The target is thiamine diphosphokinase from Bacillota.

Target sequence: MKPAVLVTPLSQEIPHVDNADYIGVDAGCLQILEQGFPLAFGVGDFDSMDPKMLEKLKQRASLTIHPVQKNETDSELALRLCQEKGYSPLILTGGLHGRIDHTIANIRLLMYRYENLILWETSQKMYCLCQGKHTIQNQYKHISFFAIEDSIITLEGFLYPLHQYDLKPDDILTVSNSILNKQAQITIDRGKVLCIESNVR

Starting nanobody, numbered sequentially along the chain: QVQLVQSGGGLVQAGGSLRLSCAASVRNFRGYIAGWYRQAPGKQRELVADIVGTVDAYYADSGKGRFTISRDNAKNTVYLQMNRLKPEDTAVYYCHAENIWNPDDHAWGQGTQVTVSS

Computed backbone of the complex, before any changes:
Amino acid sequence: MKPAVLVTPLSQEIPHVDNADYIGVDAGCLQILEQGFPLAFGVGDFDSMDPKMLEKLKQRASLTIHPVQKNETDSELALRLCQEKGYSPLILTGGLHGRIDHTIANIRLLMYRYENLILWETSQKMYCLCQGKHTIQNQYKHISFFAIEDSIITLEGFLYPLHQYDLKPDDILTVSNSILNKQAQITIDRGKVLCIESNVR
Amino acid sequence: QVQLVQSGGGLVQAGGSLRLSCAASVRNFRGYIAGWYRQAPGKQRELVADIVGTVDAYYADSGKGRFTISRDNAKNTVYLQMNRLKPEDTAVYYCHAENIWNPDDHAWGQGTQVTVSS
């Protein structure tokens, strides 16, 4: 499936993702163009954008404009449209910046609504892992796991290994682990886990 | 405030080629939509082509297929390559740059005459 990179107004760096489409959320459309990526389409209310610039955007890409009074955020609408168009994974940039309540909302979308969502920034990323065996490359200094629901996990190739550990949603044991070599493996026998890779600190 | 200095232009026979250049005096040229307009005697100034970033070029029908716009953000310069020129392309060509984040930050170049003889 084709990846989608969703760029919000709070985005800083836009990742280069092979074979991806770049979708702008409000002013994120201008960031895509400025950073030299092709704009596939845009989503938002665009009410703070200069009308002349908005008309120029309309000449270049399809824009989905929704009303000021709304039941979903611009990011929620963009995610839903990308899911409906068959994109996977969904990579949202700028979703971990700004107000903490917005960040928590985005994390809840990741945990409970979009299993293929990645909240991405230059120095950190967040995603979900379902039941199965997953190989993780050593690309970030720290890696943390949180149970979304009661989970049984095995960590191999990490600084702090675990074997069939019963990870509960209130458990914080698996924070700030590290991958020892080139890669490591997490096996999830049951449950669902939030994974956070970070270079912050 | 952006300032634009044009170069290129002149007299050319039909079927010939010209390259127009426009250098901008800004720190972050990639944050500008930059392009070319032309104005023939007795006519309104019309868009020829513009570009945002390095990949999103737009061409008006009059030059589509014959003209190529490009930019070099390291040199703060936008180019218009005009091939297979026709007498109808005779006009004063103006570059234009507009900050995509601040529409009040825009400028026109001084203009350069392009004359295509039969």

The structures and binding outcomes described here are all computed predictions; none has been measured.

## Mutant 1: G31->A, D50->F, E98->Y

This mutant combines G31->A in CDR1, D50->F in CDR2 and E98->Y in CDR3, and it is predicted to bind far worse than the starting design, which remains the incumbent. There, D50 forms a salt bridge with the target's R60, E98 forms another with K56, and G31 only grazes E34. The mutant's modelled complex is too uncertain to show replacement contacts. A likely reason is that two acids facing basic target residues become uncharged aromatics, though the swaps are not separated.

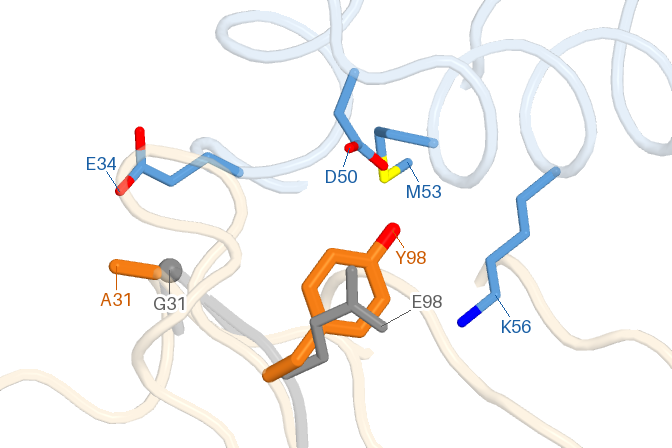
G31->A and E98->Y laid onto the earlier pose, with old side chains gray, new ones orange and the target's E34, D50, M53 and K56 blue. Throughout, dashed lines are the polar contacts of just the one model drawn; the text follows the consensus of the predictions, so the two can differ.

## Mutant 2: D50->R, I100->L, P103->I

With D50->R in CDR2 plus I100->L and P103->I in CDR3, this mutant ranks far lower, and the incumbent stands. The incumbent's I100 packs against the target's L30, E34 and M53, while P103 rests on the target's own D50. None of these contacts can be traced in the mutant, whose placement on the target is unreliable. D50->R probably hurts, since it sets a positive charge near R60, but the three mutations arrive together.

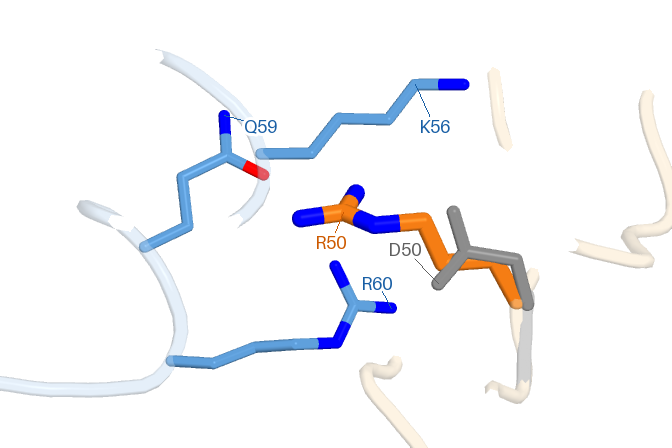
D50->R laid onto the earlier pose, near the target's K56, Q59 and R60.

## Mutant 3: I33->L, D50->E, I100->V

I33->L in CDR1, D50->E in CDR2 and I100->V in CDR3 are all conservative mutations, yet together they are expected to reduce affinity severely. The incumbent is kept. Its I33 lightly touches the target's K56 and R60, beside the D50 salt bridge and the packing of I100. The mutant yields no dependable arrangement. Glutamate preserves the charge at position 50 but is longer, so side-chain length may matter there; the trimmed residue at 100 could equally contribute.

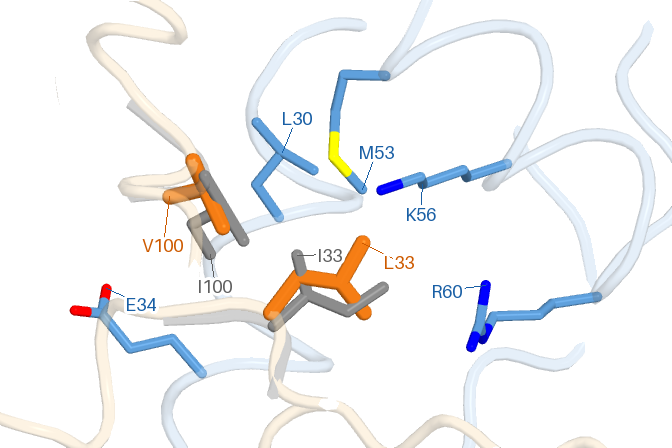
I33->L and I100->V laid onto the earlier pose, with the target's L30, E34, M53, K56 and R60.

## Mutant 4: V52->E

A single CDR2 mutation, V52->E, is predicted to make binding far worse, so the incumbent does not change. V52 packs against L33, a nonpolar residue on a target helix. With glutamate in its place, the modelled complex loses its definition and no contact can be assigned. The probable cause is polarity: a charged side chain is a poor partner for leucine.

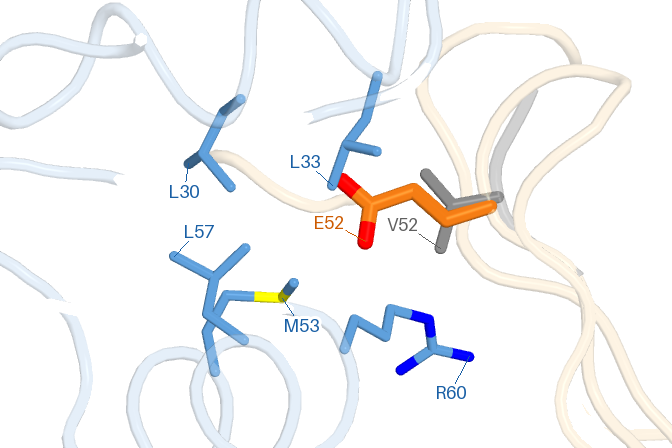
V52->E laid onto the earlier pose, with the target's L30, L33, M53, L57 and R60.

## Mutant 5: D50->W

Here D50->W stands alone, and it ranks far below the incumbent, which is retained. The aspartate's salt bridge with the target's R60 has no counterpart in the mutant, for which no trustworthy pose emerges. Because nothing else differs, the predicted loss belongs to this position. Tryptophan is bulky and carries no negative charge, which plausibly explains why it cannot stand in for aspartate opposite an arginine.

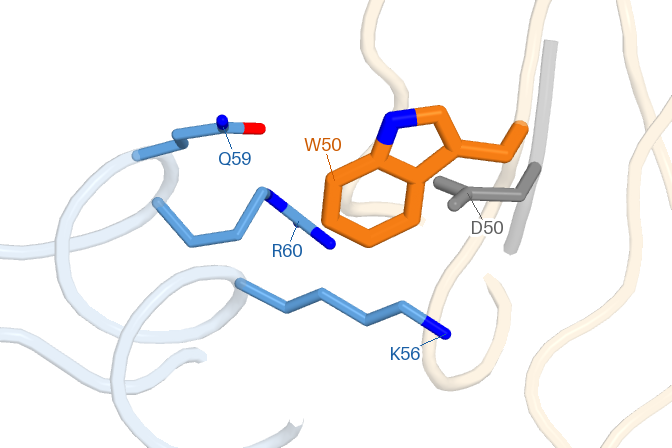
D50->W near the target's K56, Q59 and R60.

## Mutant 6: I100->L

I100->L, seen earlier in a combination, is now tested alone, and the mutant is predicted to bind better than the incumbent. It becomes the new incumbent. The isoleucine packs on the target's L30, E34 and M53; the leucine keeps E34 and M53 but not L30. Elsewhere, the backbone of D56 gains a hydrogen bond to R60. The contacts at position 100 do not account for the improvement, although leucine does preserve the site's nonpolar character.

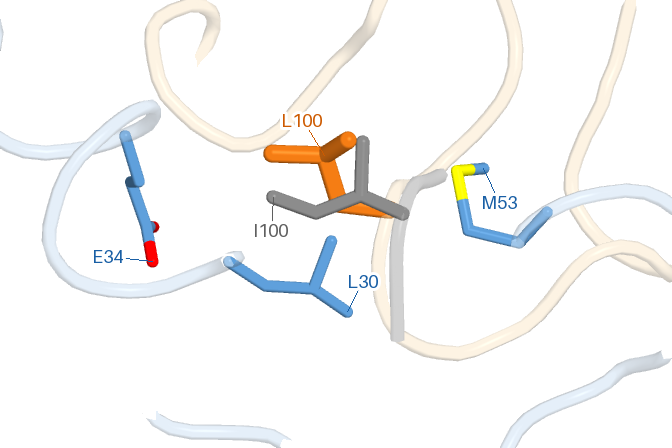
I100->L beside the target's L30, E34 and M53.

## Mutant 7: R30->P, P103->T

This pair, R30->P in CDR1 and P103->T in CDR3, is expected to enhance affinity, and the mutant takes over as incumbent. R30 had used its side chain to hydrogen-bond to the backbone of the target's E34; P30 merely grazes that residue. D56 also loses its salt bridge with R60. In exchange, T103 hydrogen-bonds to the target's D50 through both backbone and side chain, and packs on D50, K52 and M53. Threonine's polar group may favor this site, but the pair leaves the credit shared.

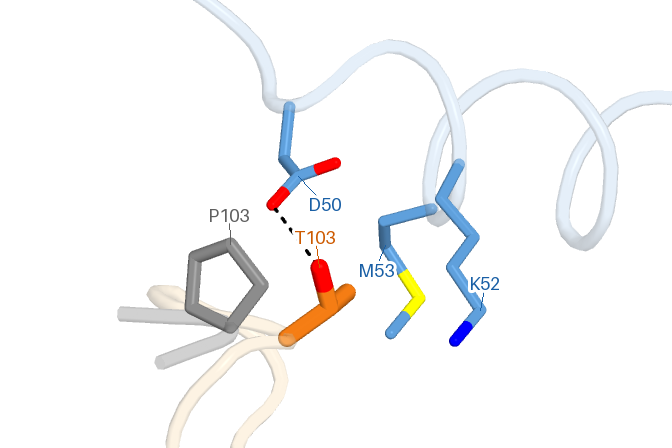
P103->T beside the target's D50, K52 and M53.

## Mutant 8: P30->R, G31->A, D56->N

P30->R restores the starting residue in CDR1, joined by G31->A next to it and D56->N in CDR2. The mutant ranks higher and becomes the incumbent. R30 only brushes E34 and Q35, while A31 now packs on E34. N56 keeps the packing on L33 that D56 had, and its side chain adds hydrogen bonds to the backbone of the target's F37 and L39. I33 also reaches R60, and V55 reaches F37. Asparagine's polar, uncharged side chain plausibly suits that exposed backbone, though no single mutation can claim the gain.

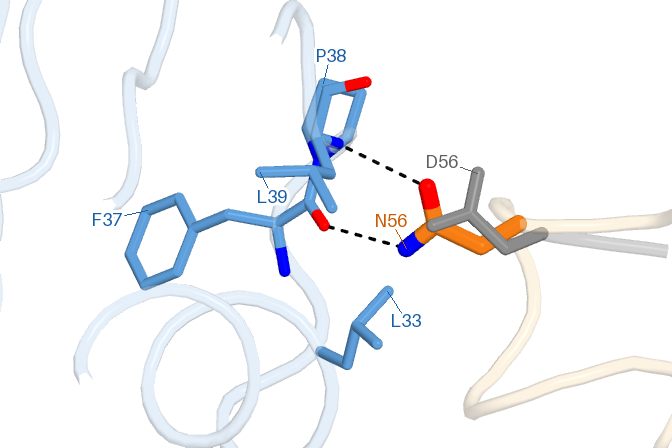
D56->N beside the target's L33, F37, P38 and L39.

## Mutant 9: V55->A

Trimming one CDR2 side chain, V55->A, gives a mutant predicted to bind worse, and the incumbent holds. V55 packs on F37 and P38 in a target loop; A55 makes only slight contact with neighboring G36. T103 also loses its packing on K52. The simplest inference is size: alanine is too small to cover the nonpolar surface that valine reaches.

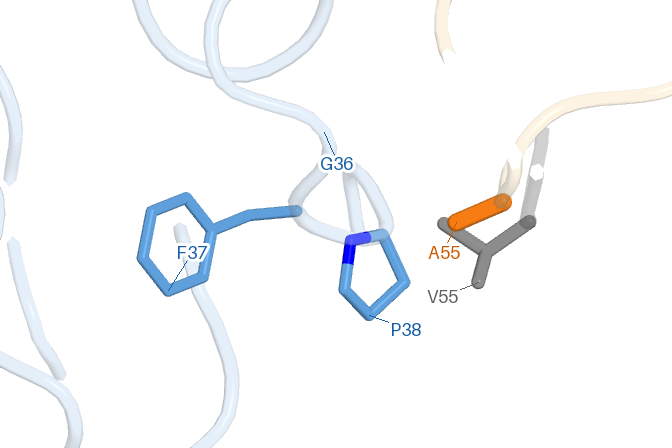
V55->A beside the target's G36, F37 and P38.

## Mutant 10: N28->Y, Y58->P

N28->Y in CDR1 and Y58->P in CDR2 together are expected to reduce affinity greatly, leaving the incumbent in place. Y28 retains N28's hydrogen bond to the target's E34 and even adds packing there. Y58, however, had packed on R60, whereas P58 has only a passing contact with Q59. Packing by A31 on E34, V55 on F37 and N56 on L33 disappears too. Loss of the aromatic ring at 58 looks the likelier cause, but the mutations are not tested apart.

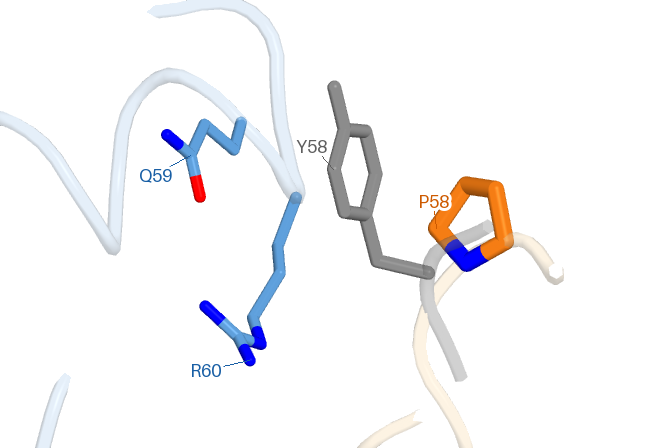
Y58->P near the target's Q59 and R60.

## Mutant 11: L100->I

L100->I reverses an earlier mutation in the current background, and the mutant ranks about level with the incumbent, which is kept. L100 packs on the target's L30, L33, E34 and M53; I100 holds on to L30 and M53 only, and E98 no longer packs on M53. Despite the thinner contacts, little predicted change follows. Leucine and isoleucine are nonpolar and equal in size, which may be why either serves here.

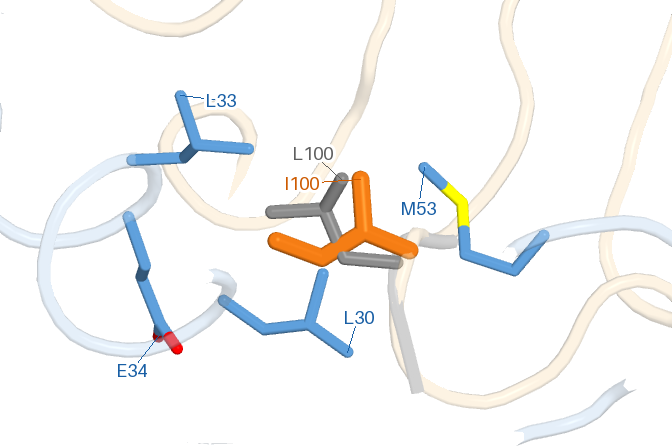
L100->I beside the target's L30, L33, E34 and M53.

## Mutant 12: T103->P

T103->P returns the starting proline to CDR3, and this mutant is predicted to bind far worse. The incumbent remains. T103 hydrogen-bonds to the target's D50 and packs on D50, K52 and M53, while P103 keeps only the packing on D50. I33 also loses R60, and L100 loses L30. This mutant isolates position 103 in the current background. Proline's nonpolar side chain cannot replace threonine's hydrogen bonding, a probable part of the cost.

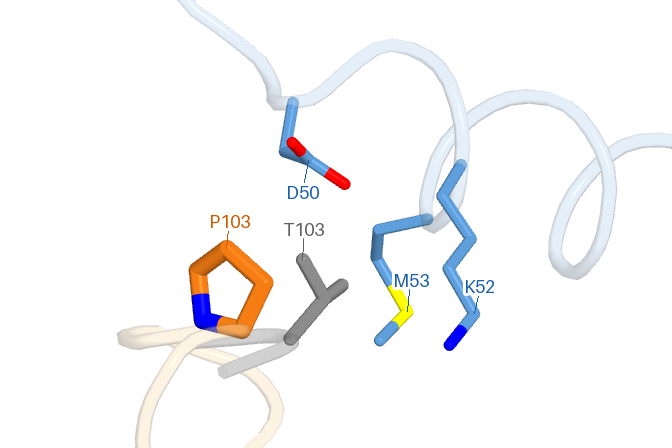
T103->P beside the target's D50, K52 and M53.

## Mutant 13: R30->D, D50->S, V55->I

R30->D in CDR1 is combined with D50->S and V55->I in CDR2, and the mutant ranks far lower, so the incumbent stays. D30 still grazes the target's E34. I55 keeps the packing on F37 and P38 and adds G36. S50, by contrast, offers R60 a hydrogen bond where D50 made a salt bridge. A31 loses E34, Y58 loses R60, and N56 loses its bond to the backbone of L39. The missing negative charge at 50 is a reasonable suspect, not an isolated one.

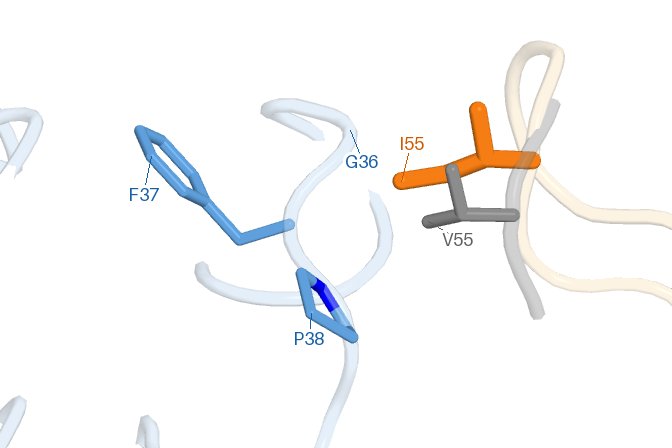
V55->I beside the target's G36, F37 and P38.

## Mutant 14: V52->A

V52->A shortens a CDR2 side chain, and the mutant is predicted to bind better, becoming the new incumbent. Both V52 and A52 pack on the target's L33, and the only other noted change is a loss, that of I33's packing on R60. The contacts therefore do not explain the improvement. What they do show is that a small nonpolar residue is enough to maintain the contact with L33.

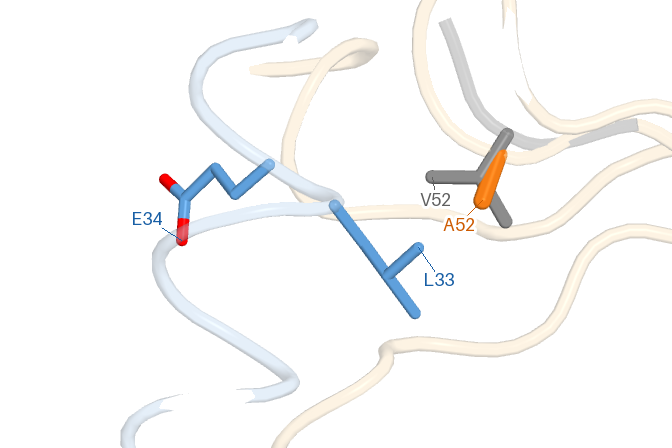
V52->A beside the target's L33 and E34.

## Mutant 15: R30->D

Tested alone, R30->D leaves predicted affinity essentially unchanged, and the incumbent is retained. R30 lies at the edge of the interface, lightly touching the target's E34 and Q35; D30 touches E34 just as lightly. Such slight contact probably explains why even a reversal of charge matters so little. It also makes this mutation an unlikely sole cause of the steep loss when it was combined with D50->S and V55->I.

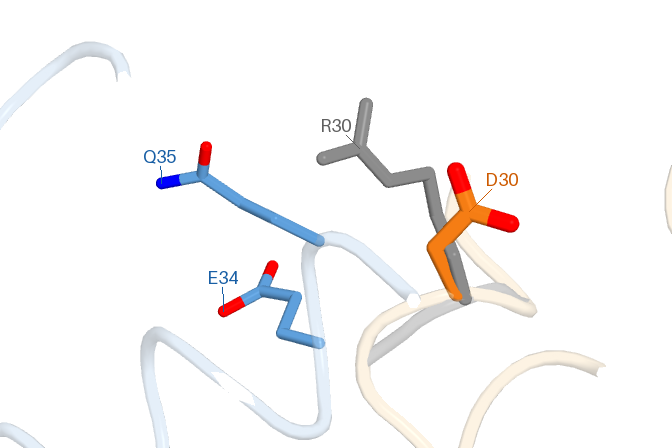
R30->D near the target's E34 and Q35.

## Mutant 16: Y58->K, E98->T, L100->Y

Y58->K in CDR2 joins E98->T and L100->Y in CDR3, and the mutant is expected to bind far worse than the incumbent, which stands. K58 packs on Q59 instead of R60. T98 packs on K56 but cannot form E98's salt bridge with it, and the packing on M53 goes. Y100 touches the same target residues as L100. N56 gains a backbone hydrogen bond to R60, while N28 and A31 lose their contacts with E34. Losing the acid at 98 is a plausible contributor, with the shares unresolved.

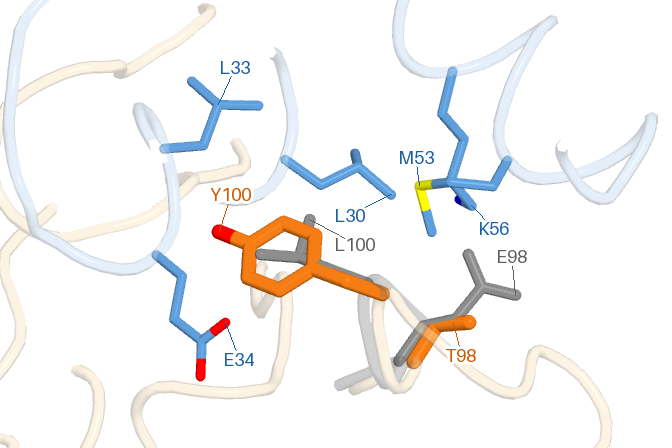
E98->T and L100->Y beside the target's L30, L33, E34, M53 and K56.

## Mutant 17: A31->Y, D50->Y, T103->N

This mutant carries A31->Y in CDR1, D50->Y in CDR2 and T103->N in CDR3, and it ranks far below the incumbent, which does not change. At stake are A31's packing on the target's E34, the D50 salt bridge with R60, and T103's hydrogen bonds and packing around the target's D50. The prediction finds no well-defined complex to compare. D50->Y removes a negative charge facing R60, a likely source of trouble, but the other two swaps may add to it.

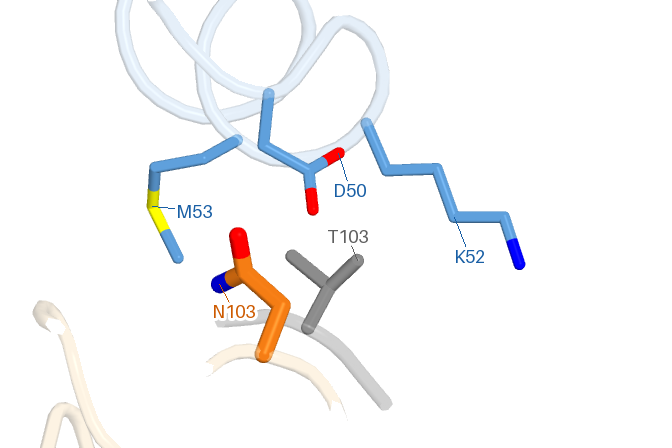
T103->N laid onto the earlier pose, beside the target's D50, K52 and M53.

## Mutant 18: N28->V, G53->V, T103->A

N28->V in CDR1, G53->V in CDR2 and T103->A in CDR3 together are predicted to make binding far worse, and the incumbent is kept. N28 hydrogen-bonds to the target's E34, T103 does so to D50, and G53 sits lightly against L33 and G36. The mutant's pose is too poorly defined for any of this to be followed. Valine and alanine have no polar side-chain group to replace those hydrogen bonds, which may explain part of the loss; the added bulk at 53 is untested alone.

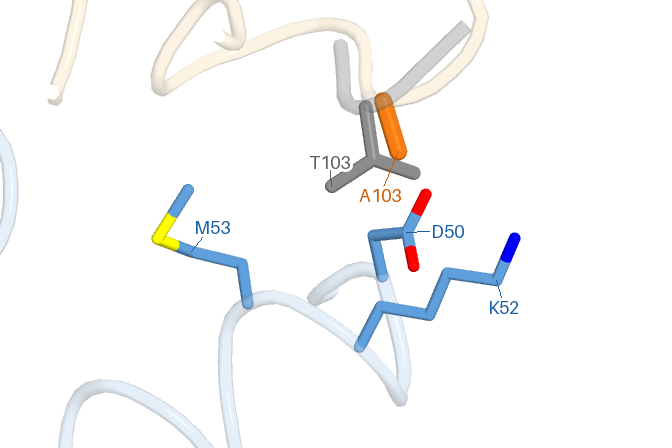
T103->A beside the target's D50, K52 and M53.

## The best design and what this target wants

The best design is the mutant that introduced V52->A. Relative to the start it carries G31->A, V52->A, D56->N, I100->L and P103->T, and it is predicted to bind far better.

Final nanobody sequence: QVQLVQSGGGLVQAGGSLRLSCAASVRNFRAYIAGWYRQAPGKQRELVADIAGTVNAYYADSGKGRFTISRDNAKNTVYLQMNRLKPEDTAVYYCHAENLWNTDDHAWGQGTQVTVSS

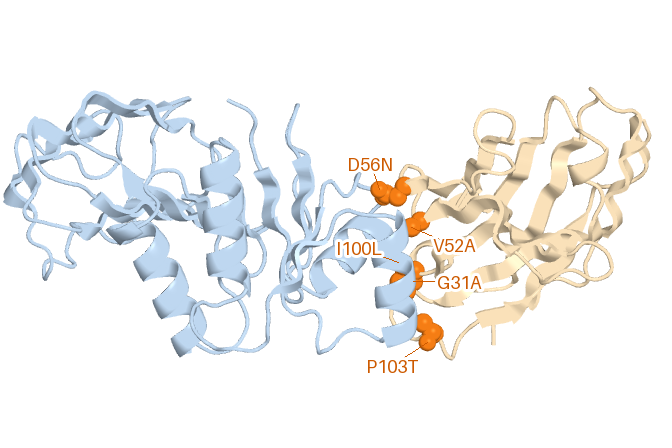
The whole final complex, with the target pale blue, the binder pale orange and the side chains that differ from the start shown as orange spheres.

The predictions favor a binder that matches charge on one side of the site and packs neatly on the other. Facing the basic residues K56 and R60, they favor acids: aspartate at 50 and glutamate at 98. Every replacement tried at 50 accompanies a steep predicted loss, and tryptophan does so alone. The case for E98 is weaker, because its replacements always came in combinations.

Around L30, L33 and M53, position 100 favors leucine or isoleucine, while valine and tyrosine were tried only alongside other mutations. Position 52 favors a small nonpolar residue against L33: alanine ranks above valine, and glutamate is strongly disfavored. Near F37 and P38, valine at 55 is favored over alanine, and isoleucine remains unresolved. Asparagine at 56 can bond to the loop's backbone, though its benefit was never isolated.

Beside the target's D50, threonine at 103 is clearly favored over proline in the later background; asparagine and alanine appear only in losing combinations. Tyrosine at 58, packing on R60, and a polar residue at 28, bonding to E34, look worth keeping, with the same caution. Alanine at 31 is compatible with the best design, and position 30 tolerates either arginine or aspartate.

What to avoid, on these predictions, is removing the acid opposite R60, placing a charge against L33, or giving up threonine's hydrogen bonds at 103. Changing several contact positions at once also makes any loss hard to trace.